The target is an ester cyclase from Pseudonocardiaceae.

Target sequence: MTSVDISAEKERYTNHVAEFRRRVFVPGSLDDVREFVHDDVVDHFAPDDDPGGVAGFAKRFSSAKAALKAHEIEVVASSYDGDVLFQAILLKFEHTGEFMGMKATGKRFAIGGMDAFRFRDGKIAEHWGVYDVSKIPDLLVGTGESPGGWSTMWPKPE

Starting nanobody binder, numbered sequentially rather than by an antibody scheme: EVQLVESGGGLVQPGGSLRLSCAASGGIRSNNSIGWFRQAPGKEREFVAAIFWSDGIPAYADSVKGRFTISADNSKNTAYLQMNSLKPEDTAVYYCAKMDFYNYADWGQGTLVTVSS

Backbone model:
């Protein structure tokens, strides 16, 4: 591994994640998940009762897509340490179905977050996520004002 | 599967207070939210308040900000809704729900709150 070009490896993993997001989330298809993740992928953001692996991954995103239309996942910053790609992101959604008990509002909003992906043999083997999900109820049914934060109405009101 | 049990509803005078409890028998995960919702007769269910389990950050509907406080007791897997300065328009069946970012939700059976003189 000492002779491997770390810049080239980071670029490959960055492109893999970008294509994964494009093909699976925005506006992609869940059928393509196995192309990007290992069957035994571990997702640390998953609930304890999740079936695990790629099947659990696909089930969770199918449920979320029923309520939220993803318009864009903006990468704000990216870093690489060994076989782990870290990204600060902004997830841009539209509230199109019942989500967290709230009927569709049609509102567009963005929440900030961090993704980390461990790679094995060119595919995602492990995922960590932390997302600003606590802001969502306020964005959808509150005033929608969020000065100074990443999570906000999108596009930002004038 | 988690079972959610609400308690603490009742009849109260305008300006009074009630404390609702939502106990989760199957536990609450760090990436879960506990939310309170209400439904008045002839109206659609509306969001009241939520608390994110891992960090305790609350969110409130504008109609209840400053009057209601949501809190959590992690050791008891219980969320609380302290309702102060109650008004007749707060009259509703109050439901708790355990929710996540992936749109999983488990709902309680509801507890009636009546605010009337």
């Amino acid at each position: 591994m000492t002779s491997v070009d770390i810049s080239a490896e980071k670029e490959r993993y960055t492109n893999h994640v970008a294509e994964f997001r494009r093909r699976v989330f925005v506006p992609g298809s869940l059928d393509d998940v196995r192309e990007f993740v290992h069957d035994d992928v571990v997702d640390h953001f998953a609930p304890d009762d999740d079936p695990g692996g790629v099947a659990g991954f696909a089930k969770r995103f199918s449920s979320a897509k029923a309520a939220l239309k993803a318009h864009e996942i903006e990468v704000v910053a990216s870093s690489y340490d060994g076989d782990v790609l870290f990204q600060a992101i902004l997830l841009k959604f539209e509230h199109t179905g019942e989500f967290m008990g709230m009927k569709a509002t049609g509102k567009r909003f963005a929440i900030g977050g961090m993704d980390a992906f461990r790679f094995r043999d060119g595919k995602i083997a492990e995922h960590w996520g932390v997302y600003d999900v606590s802001k969502i109820p306020d964005l959808l049914v509150g005033t929608g004002e969020s000065p100074g934060g990443w999570s906000t109405m999108w596009p930002k009101p004038e | 599967e988690v079972q959610l049990v609400e308690s603490g509803g009742g009849l109260v005078q305008p300006g009074g207070s009630l404390r609702l409890s939502c106990a989760a028998s199957g536990g609450i995960r760090s990436n879960n939210s506990i939310g309170w919702f209400r439904q008045a007769p002839g109206k659609e269910r509306e969001f009241v308040a939520a608390i994110f389990w891992s960090d305790g950050i609350p969110a409130y509907a504008d109609s209840v900000k400053g009057r209601f406080t949501i809190s959590a007791d992690n050791s008891k897997n219980t969320a609380y809704l302290q309702m102060n300065s109650l008004k007749p328009e707060d009259t509703a069946v109050y439901y708790c729900a355990k929710m996540d970012f992936y749109n999983y939700a488990d709902w309680g059976q509801g507890t009636l709150v009546t605010v009337s003189s």

All structures here are computed models, and every binding outcome is a prediction drawn from them, not a measurement.

Problem: The binder gets isoleucine in place of Arg29 and Ala50, threonine in place of Ser33, and arginine in place of Tyr102. Arg29 forms a salt bridge with target Asp48, Ser33 grazes Met100, Ala50 has no steady partner, and Tyr102 lies against Phe45, Arg60 and Phe61. What happens?

Solution: This is a poorer predicted binder. Thr33 and Ile50 meet target Met100 and Pro137, but the salt bridge disappears and the binder shifts, with Arg102 hydrogen-bonding to the backbone of Phe45 and Ala46. No single change can be blamed.

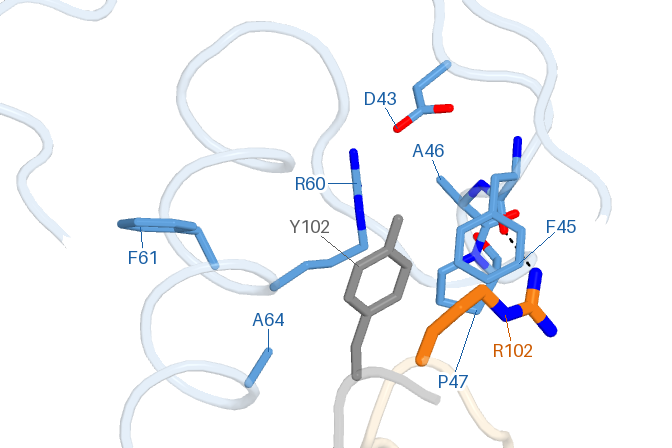
Arginine in place of Tyr102 near target Phe45 and Arg60, with the old side chain gray, the new one orange and target residues blue. Only one of the repeated predictions is pictured each time, with dashes for its possible hydrogen bonds; only those that persist from model to model count as bonds in the text.

Problem: Back on the starting sequence, CDR2 takes phenylalanine in place of Ala50 and glycine in place of Ala59, which touches target Pro137. How does that trade fare?

Solution: Predicted binding is poorer. Phe50 reaches Pro137 while Gly59 lets go, so the ring apparently fails to repay the lost contact or glycine's added flexibility.

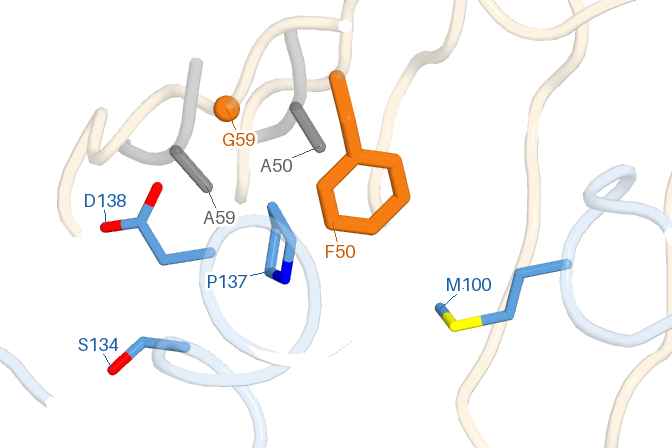
Phenylalanine in place of Ala50 and glycine in place of Ala59, near target Pro137.

Problem: What about tyrosine in place of Ser33, the CDR1 residue grazing target Met100, with phenylalanine in place of Tyr102, the CDR3 residue against Phe45, Arg60 and Phe61?

Solution: The result is a better predicted binder and becomes the parent sequence. Tyr33 spans target Met100, Val133, Ser134 and Pro137 and hydrogen-bonds to the Val133 backbone, while Phe102 keeps Phe45 and Arg60. Filling space that serine left open is the likelier benefit, though the changes come together.

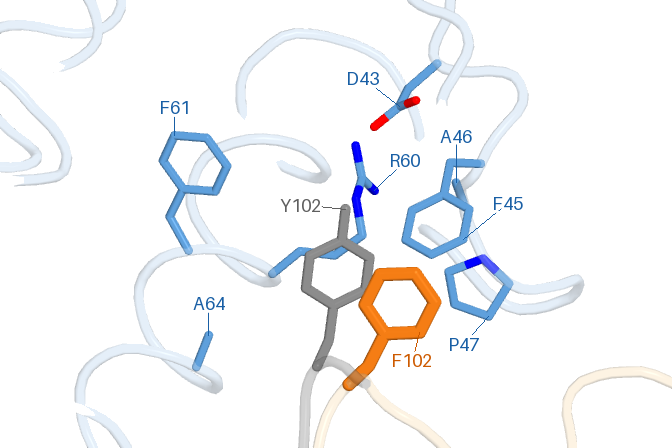
Phenylalanine in place of Tyr102, near target Phe45, Pro47 and Arg60.

Problem: Next comes aspartate in place of Asn31, now without a steady partner, and phenylalanine in place of Asn103, which touches target Phe99 and hydrogen-bonds to the backbone of Glu98 and Met100. Better or poorer?

Solution: The pair makes a poorer predicted binder. Asp31 only brushes target Phe45 and Val133, and Phe103 only brushes Arg60. Giving up hydrogen bonds for so little packing probably costs.

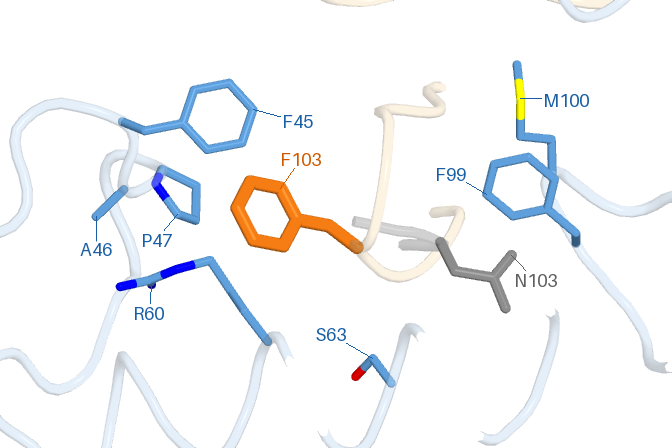
Phenylalanine in place of Asn103, with target Arg60, Phe99 and Met100.

Problem: Suppose phenylalanine in place of Asn103, with its backbone bonds to the target, comes instead with tyrosine in place of Ile57, which touches target Ser134. What then?

Solution: Predicted binding is about level, and the parent sequence stays. Tyr57 extends to target Lys135 and hydrogen-bonds to Asp138, while Phe103 moves to Pro47. A gain and a loss may be cancelling.

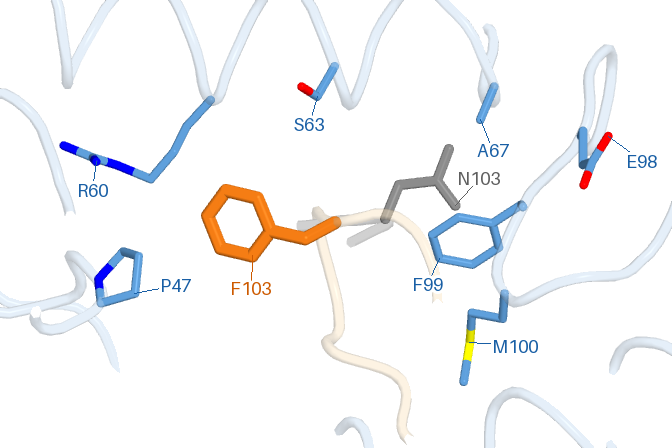
Phenylalanine in place of Asn103, with target Pro47, Glu98 and Met100.

Problem: This round combines aspartate in place of the unengaged Asn31 with tyrosine in place of Ile57, beside target Ser134. What should we expect?

Solution: We get a better predicted binder, and both changes enter the parent sequence. Asp31 holds nothing steadily, so the likely contributor is Tyr57, lying along target Ser134, Lys135 and Asp138 and hydrogen-bonding to that aspartate.

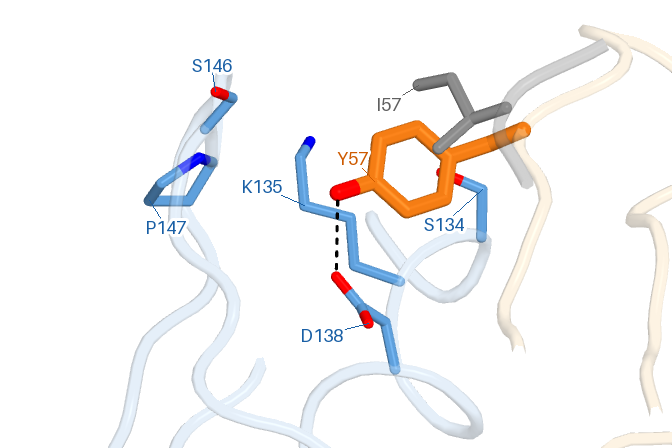
Tyrosine in place of Ile57, near target Ser134, Lys135 and Asp138.

Problem: Tyr33 covers target Met100, Ser134 and Pro137, and Tyr57 bonds to Asp138. What follows from serine in place of Tyr33 and isoleucine in place of Tyr57?

Solution: A far poorer predicted binder results. Ser33 and Ile57 hardly reach target Met100 and Ser134, and the binder's Ala50 and Ala59 lose Pro137 and Asp138. The rings seem to seat their neighbors against this helix too.

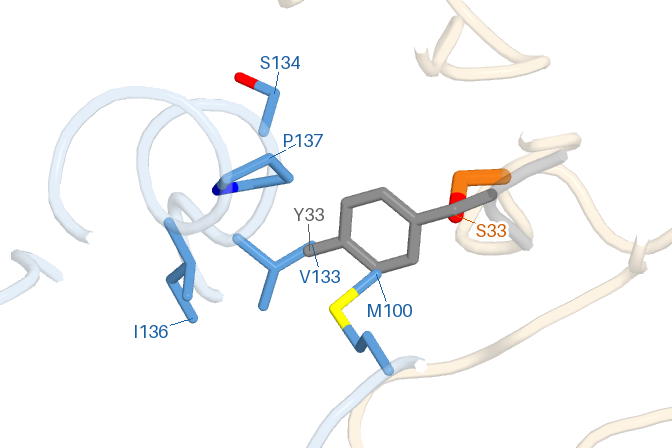
Serine in place of Tyr33, with target Met100, Val133 and Pro137.

Problem: With the same target contacts at stake, how does alanine in place of Tyr33 do alongside isoleucine in place of Tyr57?

Solution: Again the predicted binder is far poorer, with the same contacts lost. Alanine fares like serine, suggesting that missing reach matters more than polarity.

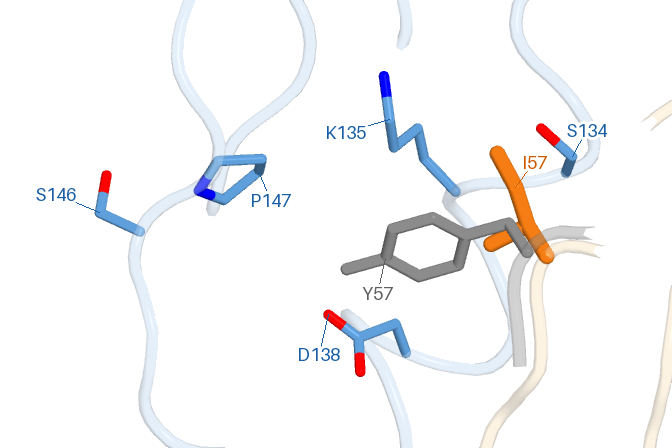
Isoleucine in place of Tyr57, near target Ser134 and Asp138.

Problem: Consider tryptophan in place of Phe52, glutamate in place of Ala59, proline in place of Phe101 and aspartate in place of Phe102. The first two old residues touch the target helix between Val133 and Asp138. Phe101 sits among Phe93, Phe99, Val133 and Ile136, and Phe102 against Phe45 and Arg60. What happens?

Solution: This is a far poorer predicted binder, with no reliable placement on the target. There are no contacts to interpret, but stripping two rings from a largely hydrophobic surface and putting an acid beside target Asp138 are plausible causes.

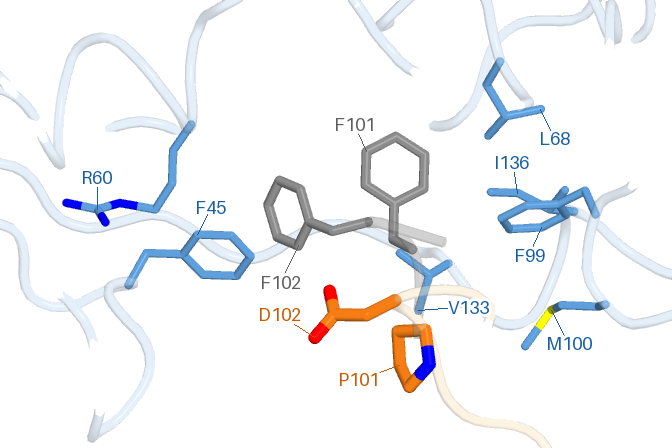
Proline in place of Phe101 and aspartate in place of Phe102, with target Phe45, Arg60 and Phe99.

Problem: Tyr57 bonds to target Asp138, and Asn103 to the backbone of Glu98 and Met100. How about valine in place of Tyr57 and glycine in place of Asn103?

Solution: Predicted binding hardly moves, so the parent sequence stands. Val57 keeps target Ser134, and Gly103 bonds to Met100 backbone to backbone. Tyr57 appears dispensable in this pairing, though the contacts do not explain why.

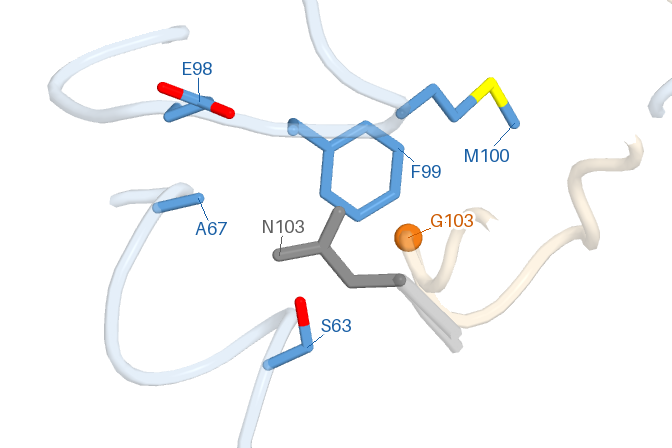
Glycine in place of Asn103, near target Glu98, Phe99 and Met100.

Problem: Phe101 occupies its hydrophobic patch on the target, and Tyr104 leans on Lys59. What do tryptophan in place of Phe101 and methionine in place of Tyr104 bring?

Solution: The predicted binder is neither better nor poorer. Trp101 meets target Phe45, Phe93, Val133 and Ile136, while Met104 finds no lasting partner. The patch seems to accept a larger ring.

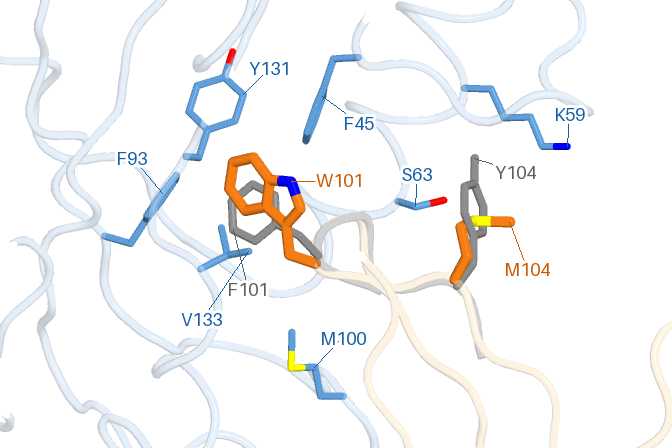
Tryptophan in place of Phe101 and methionine in place of Tyr104, with target Phe45, Lys59 and Phe93.

Problem: Take tyrosine in place of Arg29, arginine in place of Tyr33, leucine in place of Tyr57 and serine in place of Phe101. Arg29 now just skims target Pro47 and Asp48, while the three rings all touch the stretch from Val133 to Asp138. What is the prediction?

Solution: A far poorer predicted binder emerges, and the model cannot settle on a complex. Losing three aromatic contacts at once probably removes too much packing.

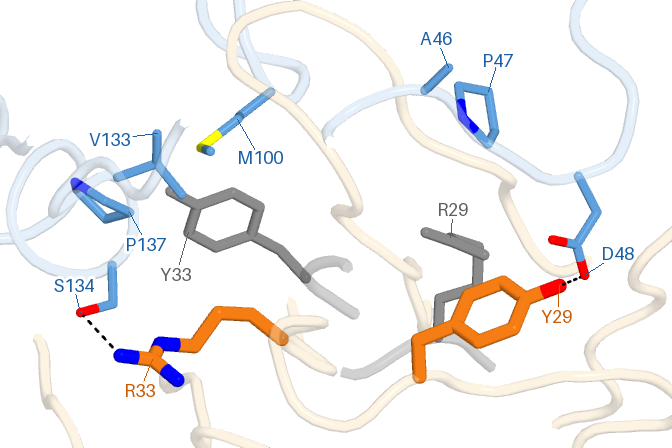
Arginine in place of Tyr33 and tyrosine in place of Arg29, with target Asp48, Met100 and Pro137.

Problem: What of histidine in place of Phe101, by target Phe99 and Val133, and lysine in place of Tyr104, by Lys59?

Solution: Predicted binding is essentially unchanged. His101 touches target Phe45 and Val133, and Lys104 forms a salt bridge with Asp49, which may offset the smaller ring's reduced packing.

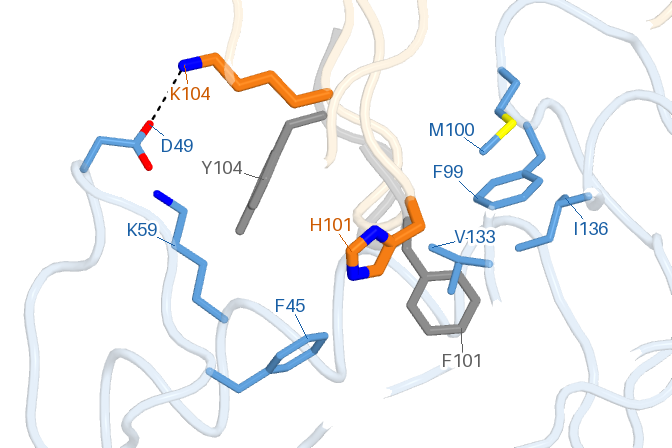
Histidine in place of Phe101 and lysine in place of Tyr104, with target Phe45, Asp49 and Val133.

Problem: This round puts leucine in place of Tyr33, tryptophan in place of Ala50, asparagine in place of Asp55 and tyrosine in place of Met99. The old residues respectively bond to the target's Val133 backbone, touch Pro137, bond to Ser134 and touch Met100. How does it fare?

Solution: It is a poorer predicted binder. Trp50 spreads across target Met100, Met102, Pro137, Leu140 and Val141, and Tyr99 bonds to the Gly101 backbone. Yet Leu33 keeps only Pro137, Asn55 loses its bond, and Tyr57 leaves Asp138. The added bulk may unseat the binder from the helix.

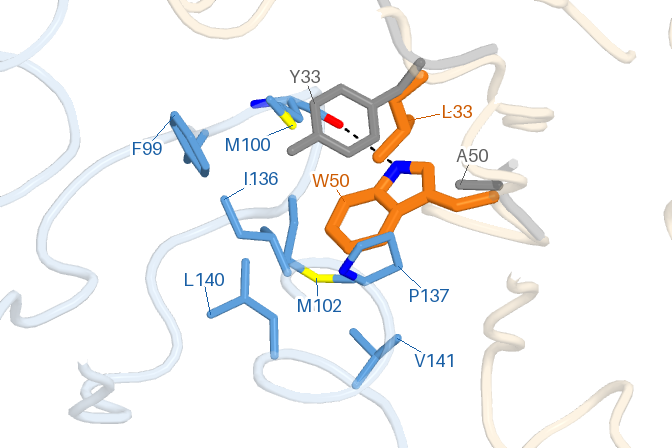
Tryptophan in place of Ala50 and leucine in place of Tyr33, with target Met100, Pro137 and Val141.

Problem: Ala59 touches target Pro137 and Asp138, and Tyr104 touches Lys59. What happens with proline in place of Ala59 and aspartate in place of Tyr104?

Solution: The predicted binder is poorer. Asp104 bonds to target Ser63, but Pro59 keeps only Pro137. Since position 104 tolerates other changes, proline is the likelier culprit.

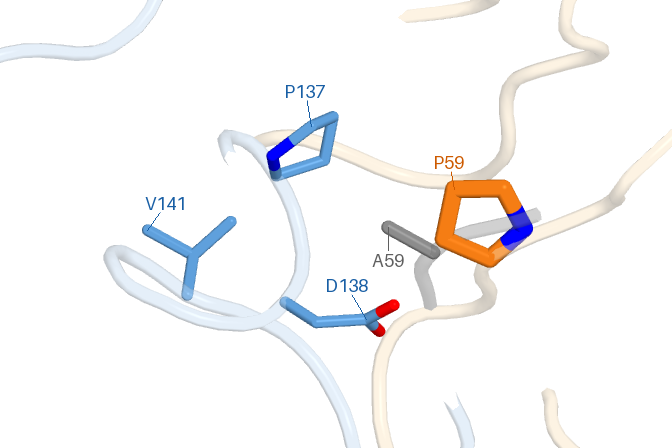
Proline in place of Ala59, near target Pro137 and Asp138.

Problem: Now try methionine in place of Asp55, isoleucine in place of Pro58, leucine in place of Phe101 and valine in place of Asn103. Asp55 bonds to target Ser134, Pro58 grazes Asp138, Phe101 fills its patch, and Asn103 bonds to Glu98 and Met100. What results?

Solution: This makes a far poorer predicted binder. Leu101 still packs against the target, but Met55 and Ile58 hold nothing, Val103 merely skims Ser63, and Tyr57 loses Asp138. The combined loss of hydrogen bonds is a likely cause.

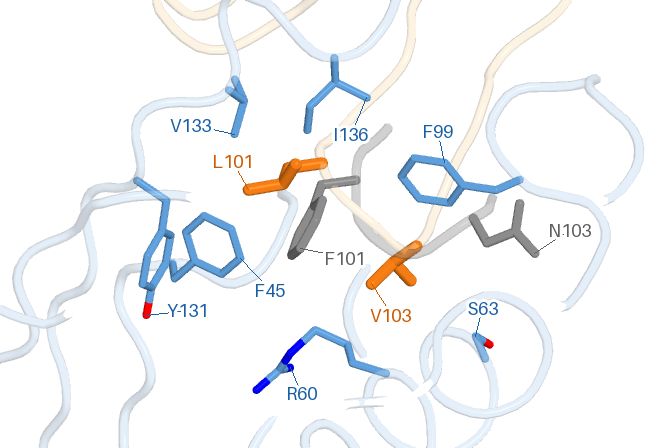
Leucine in place of Phe101 and valine in place of Asn103, with target Phe45, Ser63 and Val133.

Problem: CDR3 takes isoleucine in place of Met99, tyrosine in place of Phe102, phenylalanine in place of Asn103 and methionine in place of Ala105. Met99 touches target Met100, Phe102 touches Phe45 and Arg60, Asn103 bonds to Glu98 and Met100, and Ala105 is unengaged. Better or poorer?

Solution: It is a better predicted binder, and all four changes are kept. Tyr102 bonds to target Asp50 and Ser63, while Ile99, Phe103 and Met105 gather around Met100. Unlike before, Phe103 packs on Phe99 and Met100, so its value probably depends on its neighbors.

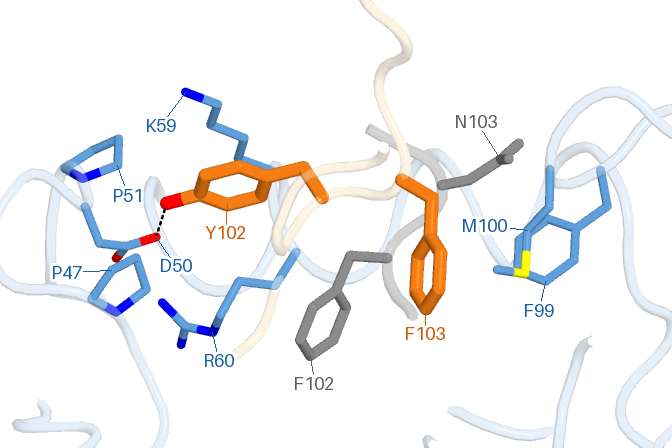
Tyrosine in place of Phe102 and phenylalanine in place of Asn103, with target Asp50, Arg60, Phe99 and Met100.

This design is the best overall, a far better predicted binder than the start: EVQLVESGGGLVQPGGSLRLSCAASGGIRSDNYIGWFRQAPGKEREFVAAIFWSDGYPAYADSVKGRFTISADNSKNTAYLQMNSLKPEDTAVYYCAKIDFYFYMDWGQGTLVTVSS

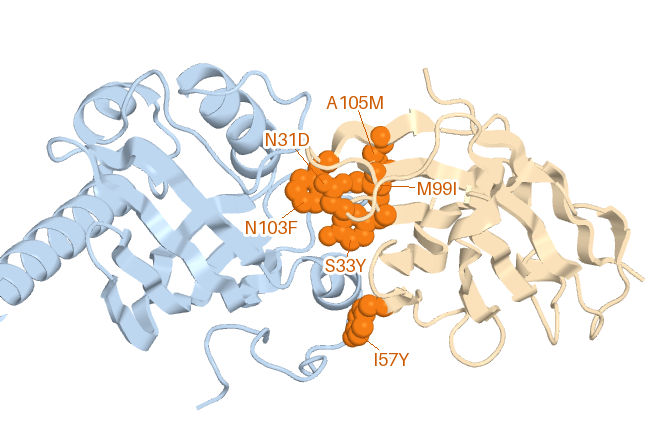
The final complex, with the target pale blue, the binder pale orange and side chains that differ from the start as orange spheres.

The predictions favor a binder that covers three parts of this target. Along the Val133 to Asp138 helix, they favor tyrosine at binder position 33, supported by Phe52, small alanines at 50 and 59, and hydrogen-bonding side chains at 55 and, less strictly, 57. Around target Met100, they favor nonpolar residues at 99, 103 and 105 as a set, together with Tyr102. Toward target Phe45, Pro47 and Arg60, they favor rings at 101 and 102, while position 104 looks more forgiving. They disfavor removing several rings at once, adding bulk at 50, putting glycine or proline at 59, and giving up hydrogen bonds without gaining packing, though each of those lessons comes from changes made in combination.